Substitutions in an antibody Fv directed at a pectinesterase inhibitor domain-containing protein

The target is a pectinesterase inhibitor domain-containing protein from rosids.

Target sequence: MATTVLKNATDNLNYIEGLIKQTPDPQQERALADCAELYIPVVKYVLPQAIEALSRGHYGFAKYNIADVGKQADNCEKGFSGSSAKSPLTDRNKLVRNLSDIVVAIINVLVKG

Starting heavy and light chains, each numbered sequentially: VH: QVQLVQSGAEVKKPGSSVKVSCKASGGSIIDISISWVRQAPGQGLEWMGWIIVYFDSTNYAQKFQGRVIITADESSNTAYMELNSLKSEDTAVYYCAKRGSPGGGGGSPESPDGFDIWGQGTMVTVSS VL: DIVLTQTPLSLPVSLGDQASISCRSSQSLLDSNGNNYLHWYLQKPGQSPKLLIYKASNRASGVPDRFSGSGSGTDFTLKISRVEAEDLGVYFCSQTFELKNITFGAGTKLELK

Backbone model:
Amino acid sequence: MATTVLKNATDNLNYIEGLIKQTPDPQQERALADCAELYIPVVKYVLPQAIEALSRGHYGFAKYNIADVGKQADNCEKGFSGSSAKSPLTDRNKLVRNLSDIVVAIINVLVKG
Amino acid sequence: QVQLVQSGAEVKKPGSSVKVSCKASGGSIIDISISWVRQAPGQGLEWMGWIIVYFDSTNYAQKFQGRVIITADESSNTAYMELNSLKSEDTAVYYCAKRGSPGGGGGSPESPDGFDIWGQGTMVTVSS
Amino acid sequence: DIVLTQTPLSLPVSLGDQASISCRSSQSLLDSNGNNYLHWYLQKPGQSPKLLIYKASNRASGVPDRFSGSGSGTDFTLKISRVEAEDLGVYFCSQTFELKNITFGAGTKLELK
């Protein structure tokens, strides 16, 4: 499940790259660039470290890092607030958030059980 | 915090090219966006272009389109700016600079947008 | 291109004076999210520029509180409440409203009378 979060975060980052090249709107471009900078550490460090921690049974560290992924997806979406154009990433950010929440919930069950 | 250290001064002849390096330390260059800004002696600042290193995606100011190439190499943690067909008016100090990142010192989801880290500058002299 | 016009181009002062520097933009730098994408830099002799103020009014880390920025839209001001010797140099405003076409003002030299 955590590897599914990584795949979707990576897909979002690639999608953002394409949109940055296409958008003529400076406000959307800025929001997209900010989203890129939020997702890059998620893909490069946060999720790989969380996946490694899960494999070693370090559930607290993994849970903290995966919750942070959901937060960065939300922060990306918030960057479009006040724009006249709607966010092009809403569904993609929601998916990453929802998958992150599912992984956190699974970890909580594992710790209790 | 990221630090940017640039290559040394260069003296070039008109018509030649120069390639200035900008090595990052204290962080990975892949995580940031780098701009190049120049300053002719006694003059103001002039933005040349930028790279989003992770995407290898560049934008150049129209004035430099066709003459400037901005690249980066993750393995050496270094960005580069190459300026071709040099003229005497290209004599300047060339700076690399980092765009401020979202969630930095302020915790904001938005970048402060300003250039918060600058290299020390590289003097390029073009003389006939 | 967004043109930034700084006044004055030279500002002679005595230490302890209040100083005020203006930057006027050829178009509004106010985004629909309420941010003004106007920044202030100080370049001391022989040094790289240093970020002082970002988004019109926010002091960068480590910048003394004697520096303040104000303004919105097209008209912006940098004030120094009590000039110190370390404040001497050239002040530049810069806009990032257009991320693909960043521009700078011509600079204001703050110098001793």

All structures and binding changes described here are computed predictions, not laboratory measurements.

Variant 1. Heavy Phe55 to Asn replaces a CDR-H2 ring that rests against target Leu13, Glu17 and Ala36. In the presence of this substitution, predicted binding is greatly diminished. The Fv no longer settles into a reliable position on the target, probably because a small polar amide cannot cover this largely nonpolar patch. The starting sequence remains the working design.

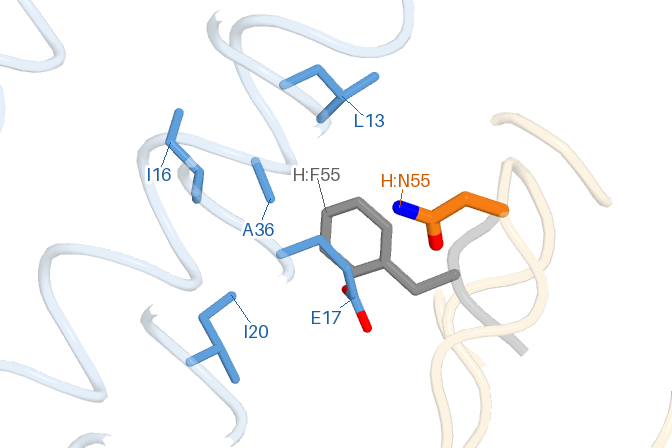
Heavy Phe55 to Asn, with the old side chain in gray, the new one in orange, and target Leu13, Ile16, Glu17, Ile20 and Ala36 in blue. Dashes in these pictures mark polar contacts in a single prediction; the text counts only contacts that most of the models share.

Variant 2. Heavy Ile30 to Thr is combined with heavy Gly103 to Tyr. Ile30, in CDR-H1, lies against target Lys44, while Gly103, in CDR-H3, has no consistent contact. The binder bearing both is predicted to engage the target much more tightly than the working design does. Thr30 hydrogen bonds to target Lys44, which also gains heavy Ser28 and Asp31 as partners while losing heavy Glu74. Tyr103 covers target Leu38, Pro41, Asp68 and Gln72 and hydrogen bonds to Asp68. Either the added surface or the polar network could explain the gain. Both substitutions enter the working design.

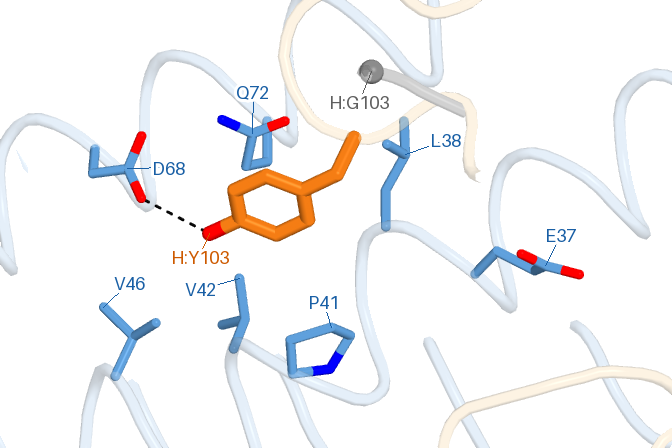
Heavy Gly103 to Tyr, with target Leu38, Pro41, Asp68 and Gln72.

Variant 3. Heavy Gly104 to Met is paired with light Tyr37 to Arg. The backbone of Gly104 hydrogen bonds to target Gln72, and Tyr37, in CDR-L1, leans on target Arg30. For this variant, the modelled interface binds worse. Met104 holds no lasting contact, and Arg37 brings a positive charge beside target Arg30, which trades its salt bridge with heavy Asp113 for one with light Asp31. Repulsion and the lost backbone bond may both contribute. Neither substitution is kept.

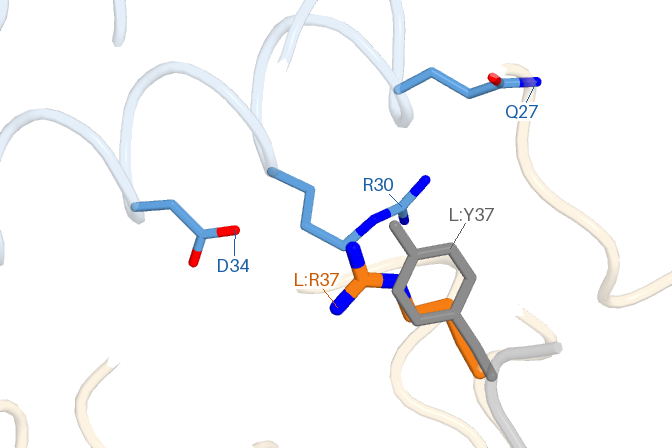
Light Tyr37 to Arg, with target Gln27, Arg30 and Asp34.

Variant 4. Heavy Asp31 to His accompanies light Leu99 to Trp. Asp31 forms a salt bridge with target Lys44 and both touches and hydrogen bonds to target Tyr45; Leu99, in CDR-L3, sits against target Arg30. With these substitutions, predicted binding is sharply diminished. His31 contacts target Ile40, Pro41 and Tyr45 without either polar bond, and heavy Ser28 and Thr30 also release target Lys44. Trp99 lies on target Glu29 and Ala33 instead of Arg30. Loss of the lysine's partners is a plausible cause, though the tryptophan may share responsibility. Both are discarded.

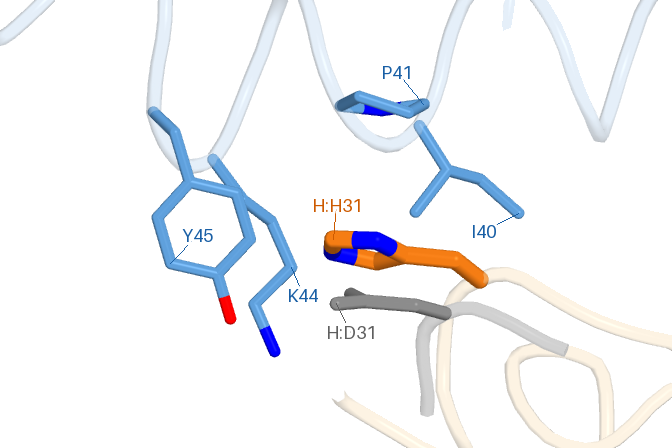
Heavy Asp31 to His, with target Ile40, Pro41, Lys44 and Tyr45.

Variant 5. Heavy Gly104 to Gln and light Tyr37 to Leu revisit the residues that meet target Gln72 and Arg30, respectively. This binder is expected to engage the target less tightly than the working design does. Leu37 still reaches target Arg30, but Gln104 loses the backbone bond, and light-chain contacts with target Ser81 and Gly82 disappear. The loop may need glycine's flexibility, or the arginine may prefer a ring; the pairing cannot separate these explanations. The working design is unchanged.

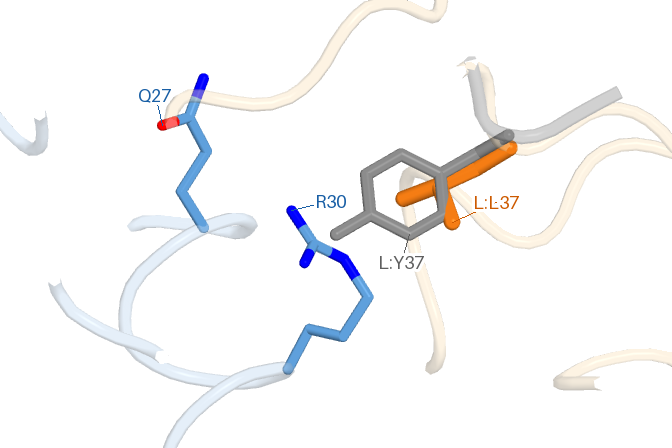
Light Tyr37 to Leu, with target Gln27 and Arg30.

Variant 6. Heavy Tyr54 to Phe and heavy Tyr103 to Phe each remove a hydroxyl. Tyr54, in CDR-H2, contacts target Leu13, Ile40 and Lys44, while Tyr103 spans target Leu38, Pro41 and Gln72 and bonds to Asp68. The resulting interface is predicted to bind worse. The Fv shifts, and although Phe54 keeps its neighbors, Phe103 moves to target Ala33, Ala36 and Ile40. This suggests that the bond to target Asp68 helps locate CDR-H3, although neither change is tested alone. Both tyrosines stay.

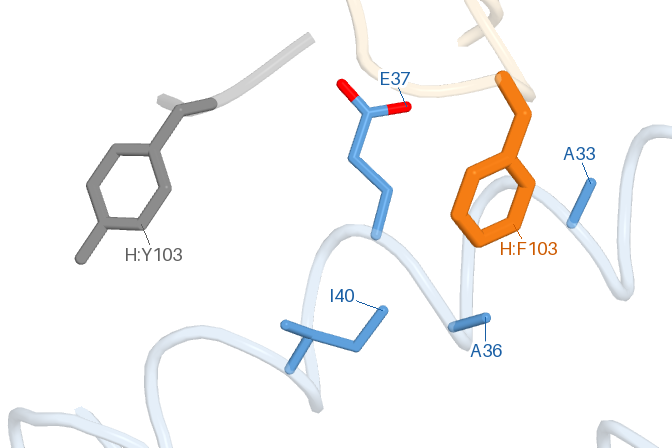
Heavy Tyr103 to Phe, with the old binder laid onto the new pose beside target Ala33, Ala36, Glu37 and Ile40.

Variant 7. Light Tyr37 to Trp enlarges the ring beside target Arg30. In its presence, modelled binding appears diminished. Trp37 keeps that contact, while light Asp31 loses touch with target Gly82, as it does in both earlier variants at this position. Aromatic character alone is evidently insufficient, and tyrosine's particular shape or hydroxyl may suit CDR-L1 better. Tyr37 is retained.

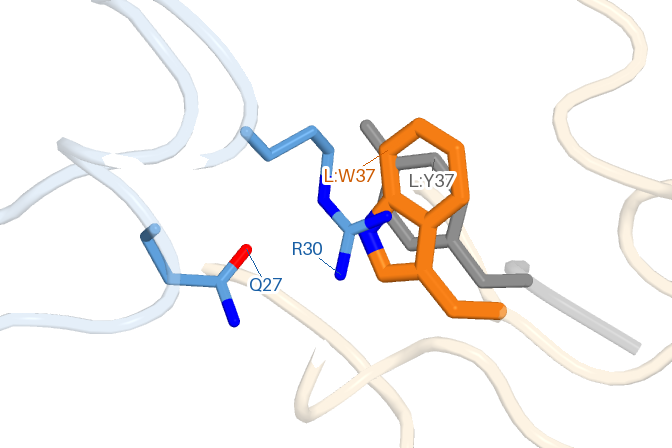
Light Tyr37 to Trp, with target Gln27 and Arg30.

Variant 8. Heavy Ser33 to Ile is made with heavy Ser57 to Thr. Ser33, in CDR-H1, hydrogen bonds to target Glu37, and Ser57, in CDR-H2, only grazes target Ile20 and Lys21. The binder bearing this pair is predicted to engage the target more tightly than the working design does. Ile33 rests on target Glu37 and Thr57 on target Lys21. Heavy Ile52 now reaches target Ile20, and light Tyr37 hydrogen bonds to target Arg30. Closer packing by the branched side chains seems to outweigh the lost serine bond, and both are carried forward.

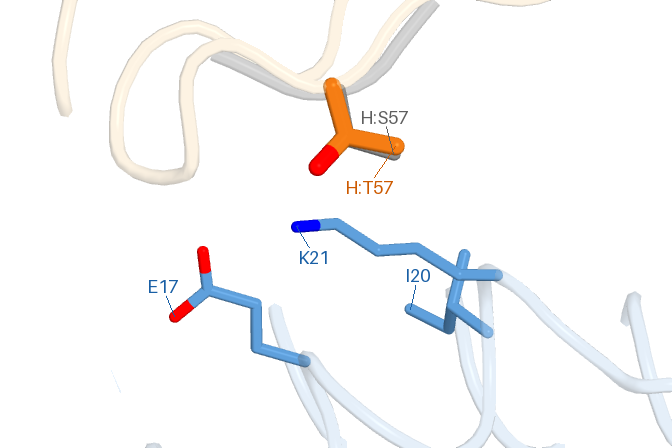
Heavy Ser57 to Thr, with target Glu17, Ile20 and Lys21.

Variant 9. Heavy Gly106 to Glu alters a CDR-H3 residue in marginal contact with target Lys71 and Gln72. For this variant, the computed interface binds about the same. Glu106 finds no stable partner, not even that lysine, so the added charge probably stays in solvent. It is not adopted.

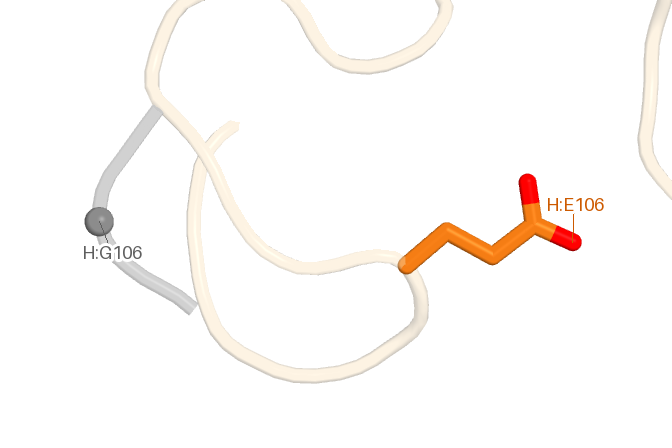
Heavy Gly106 to Glu, with the old binder laid onto the new pose and no target residue near enough to draw.

Variant 10. Heavy Tyr54 to Trp is combined with heavy Thr57 to Val. Tyr54 lies on target Leu13, Ile40 and Lys44, and Thr57 on target Lys21. In the presence of both, predicted binding is essentially unaffected. Each new residue keeps the same neighbors, suggesting that these positions supply packing and depend little on their hydroxyls. The working design stands.

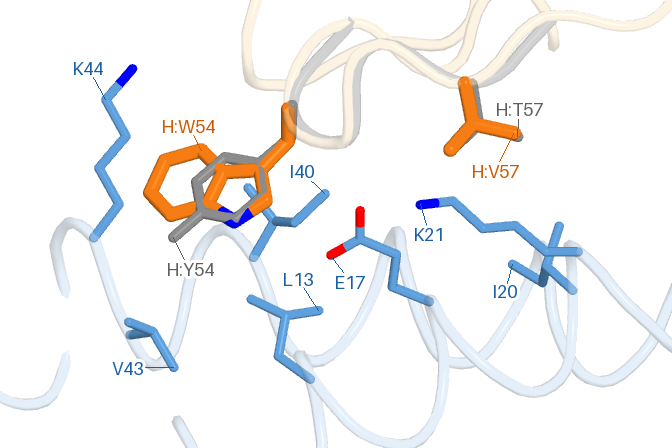
Heavy Tyr54 to Trp and Thr57 to Val, with target Leu13, Lys21, Ile40 and Lys44.

Variant 11. Heavy Tyr54 to Pro and heavy Tyr103 to Arg replace the rings at the target's Leu13 and Asp68 patches, respectively. This binder is expected to engage the target far less tightly than the working design does. Pro54 retains only target Ile40, and target Lys44 loses heavy Ser28 and Asp31 while regaining heavy Glu74. Arg103 forms a salt bridge with target Asp68 and a backbone bond with Asn75, but leaves Pro41. The new bonds apparently cannot make up for the lost ring surfaces and any strain from proline. Neither change is kept.

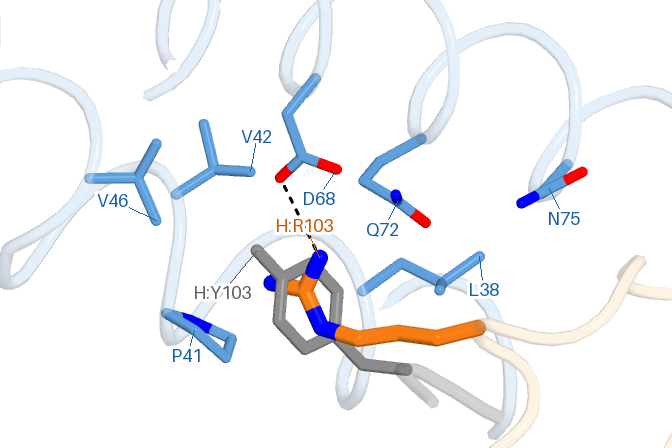
Heavy Tyr103 to Arg, with target Leu38, Pro41, Asp68, Gln72 and Asn75.

Variant 12. Light Phe97 to Leu and light Glu98 to Pro change adjacent CDR-L3 residues. The backbone of Phe97 hydrogen bonds to target Arg30, and Glu98 touches target Pro26. For this variant, the predicted interface binds worse. Leu97 only brushes target Arg30, and Pro98 moves against it. Light Lys100 loses its salt bridge with target Glu29, and light Tyr37 its bond to target Arg30, possibly because the loop is reshaped. Both substitutions are dropped.

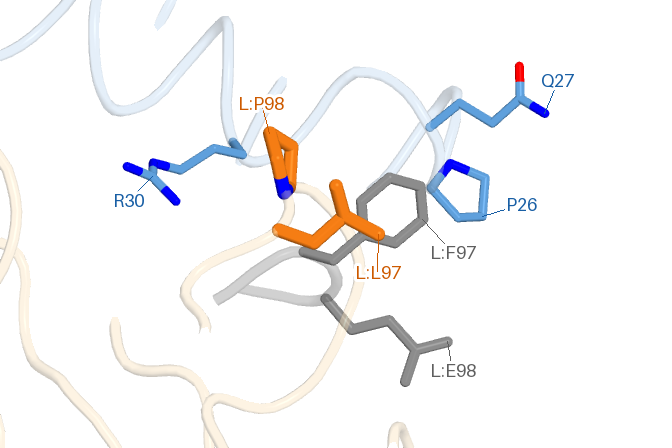
Light Phe97 to Leu and Glu98 to Pro, with target Pro26, Gln27 and Arg30.

Variant 13. Heavy Phe55 to Leu is paired with light Tyr37 to Lys. Phe55 covers target Leu13, Ile16, Glu17 and Ala36, while Tyr37 touches and hydrogen bonds to target Arg30. With these substitutions, predicted binding is greatly diminished. No dependable placement of the Fv emerges. As with Asn55, a smaller side chain may leave the patch underfilled, but lysine could also repel target Arg30. The working design keeps both aromatic residues.

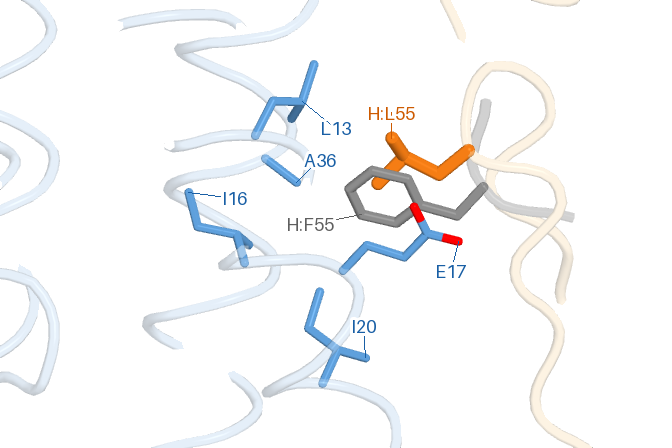
Heavy Phe55 to Leu, with target Leu13, Ile16, Glu17, Ile20 and Ala36.

Variant 14. Light Phe97 to Leu, now alone, replaces the residue whose backbone bonds to target Arg30. This binder is predicted to engage the target about as tightly as the working design does. Leu97 again makes only slight contact, while heavy Asn59 gains a hydrogen bond to target Glu29. The decline in variant 12 therefore probably stems from Pro98, alone or together with the leucine. Phe97 stays.

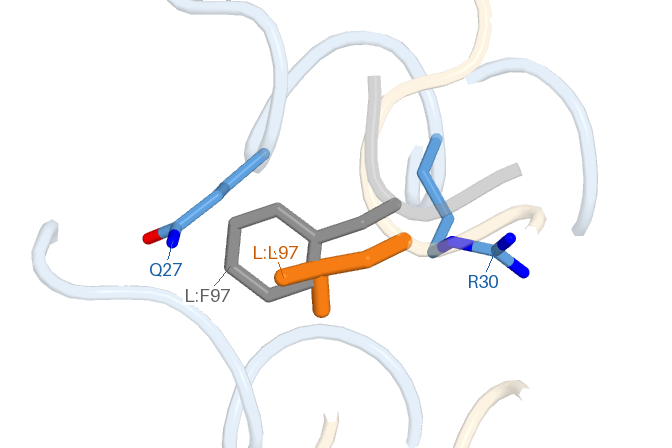
Light Phe97 to Leu, with target Gln27 and Arg30.

Variant 15. Heavy Ile32 to Leu changes a CDR-H1 residue that scarcely reaches target Glu37. For this variant, the modelled interface binds better. Leu32 has no persistent target contact; elsewhere, light Phe97 settles against target Arg30 and light Tyr37 loses its hydrogen bond to it. These contacts do not readily explain the gain. The substitution joins the working design.

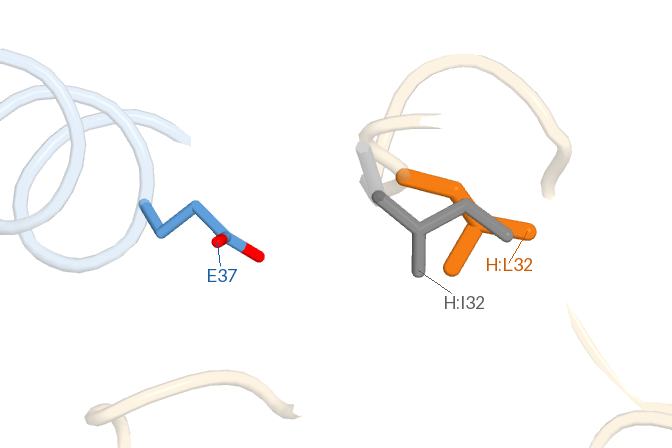
Heavy Ile32 to Leu, with target Glu37.

The best design overall carries heavy Ile30 to Thr, Ile32 to Leu, Ser33 to Ile, Ser57 to Thr and Gly103 to Tyr, with the light chain unchanged. Its interface is modelled with confidence, and it is predicted to bind far better than the starting design.

Final sequence: VH: QVQLVQSGAEVKKPGSSVKVSCKASGGSITDLIISWVRQAPGQGLEWMGWIIVYFDTTNYAQKFQGRVIITADESSNTAYMELNSLKSEDTAVYYCAKRGSPYGGGGSPESPDGFDIWGQGTMVTVSS VL: DIVLTQTPLSLPVSLGDQASISCRSSQSLLDSNGNNYLHWYLQKPGQSPKLLIYKASNRASGVPDRFSGSGSGTDFTLKISRVEAEDLGVYFCSQTFELKNITFGAGTKLELK

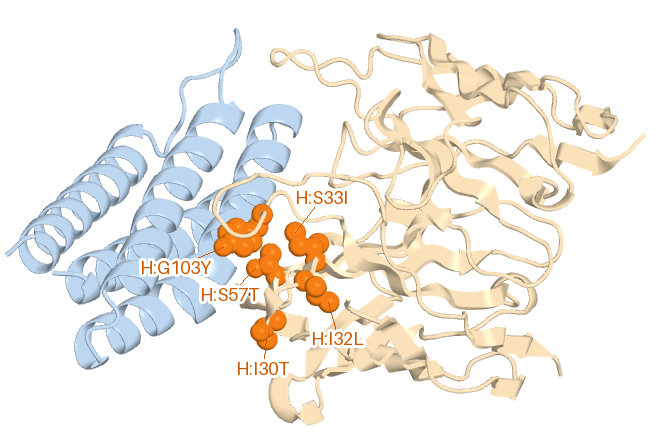
The final complex, with the target in pale blue, the binder in pale orange and the side chains that differ from the start as orange spheres.

Against this mostly helical surface, the predictions favor aromatic packing bordered by polar partners for the target's charges. The patch around target Leu13, Ile16, Ala36 and Ile40 favors Phe at heavy 55 and a large ring, Tyr or Trp, at heavy 54. Tyr at heavy 103 both covers target Leu38 and Pro41 and bonds to Asp68. Target Lys44 is best met by heavy Ser28, Thr30 and Asp31, while heavy Arg99 pairs with target Asp34 and Glu37. Branched side chains suit heavy 33 and 57, and Leu is preferred at heavy 32 for unclear reasons. On the light chain, Tyr37, Asp31 and Leu99 surround target Arg30, and Lys100 pairs with target Glu29.

The predictions disfavor shrinking heavy Phe55 or replacing light Tyr37. On the evidence of paired substitutions only, they also argue against proline at heavy 54 or light 98, long side chains at heavy 104, loss of heavy Asp31 or Tyr103, and added positive charge beside target Arg30.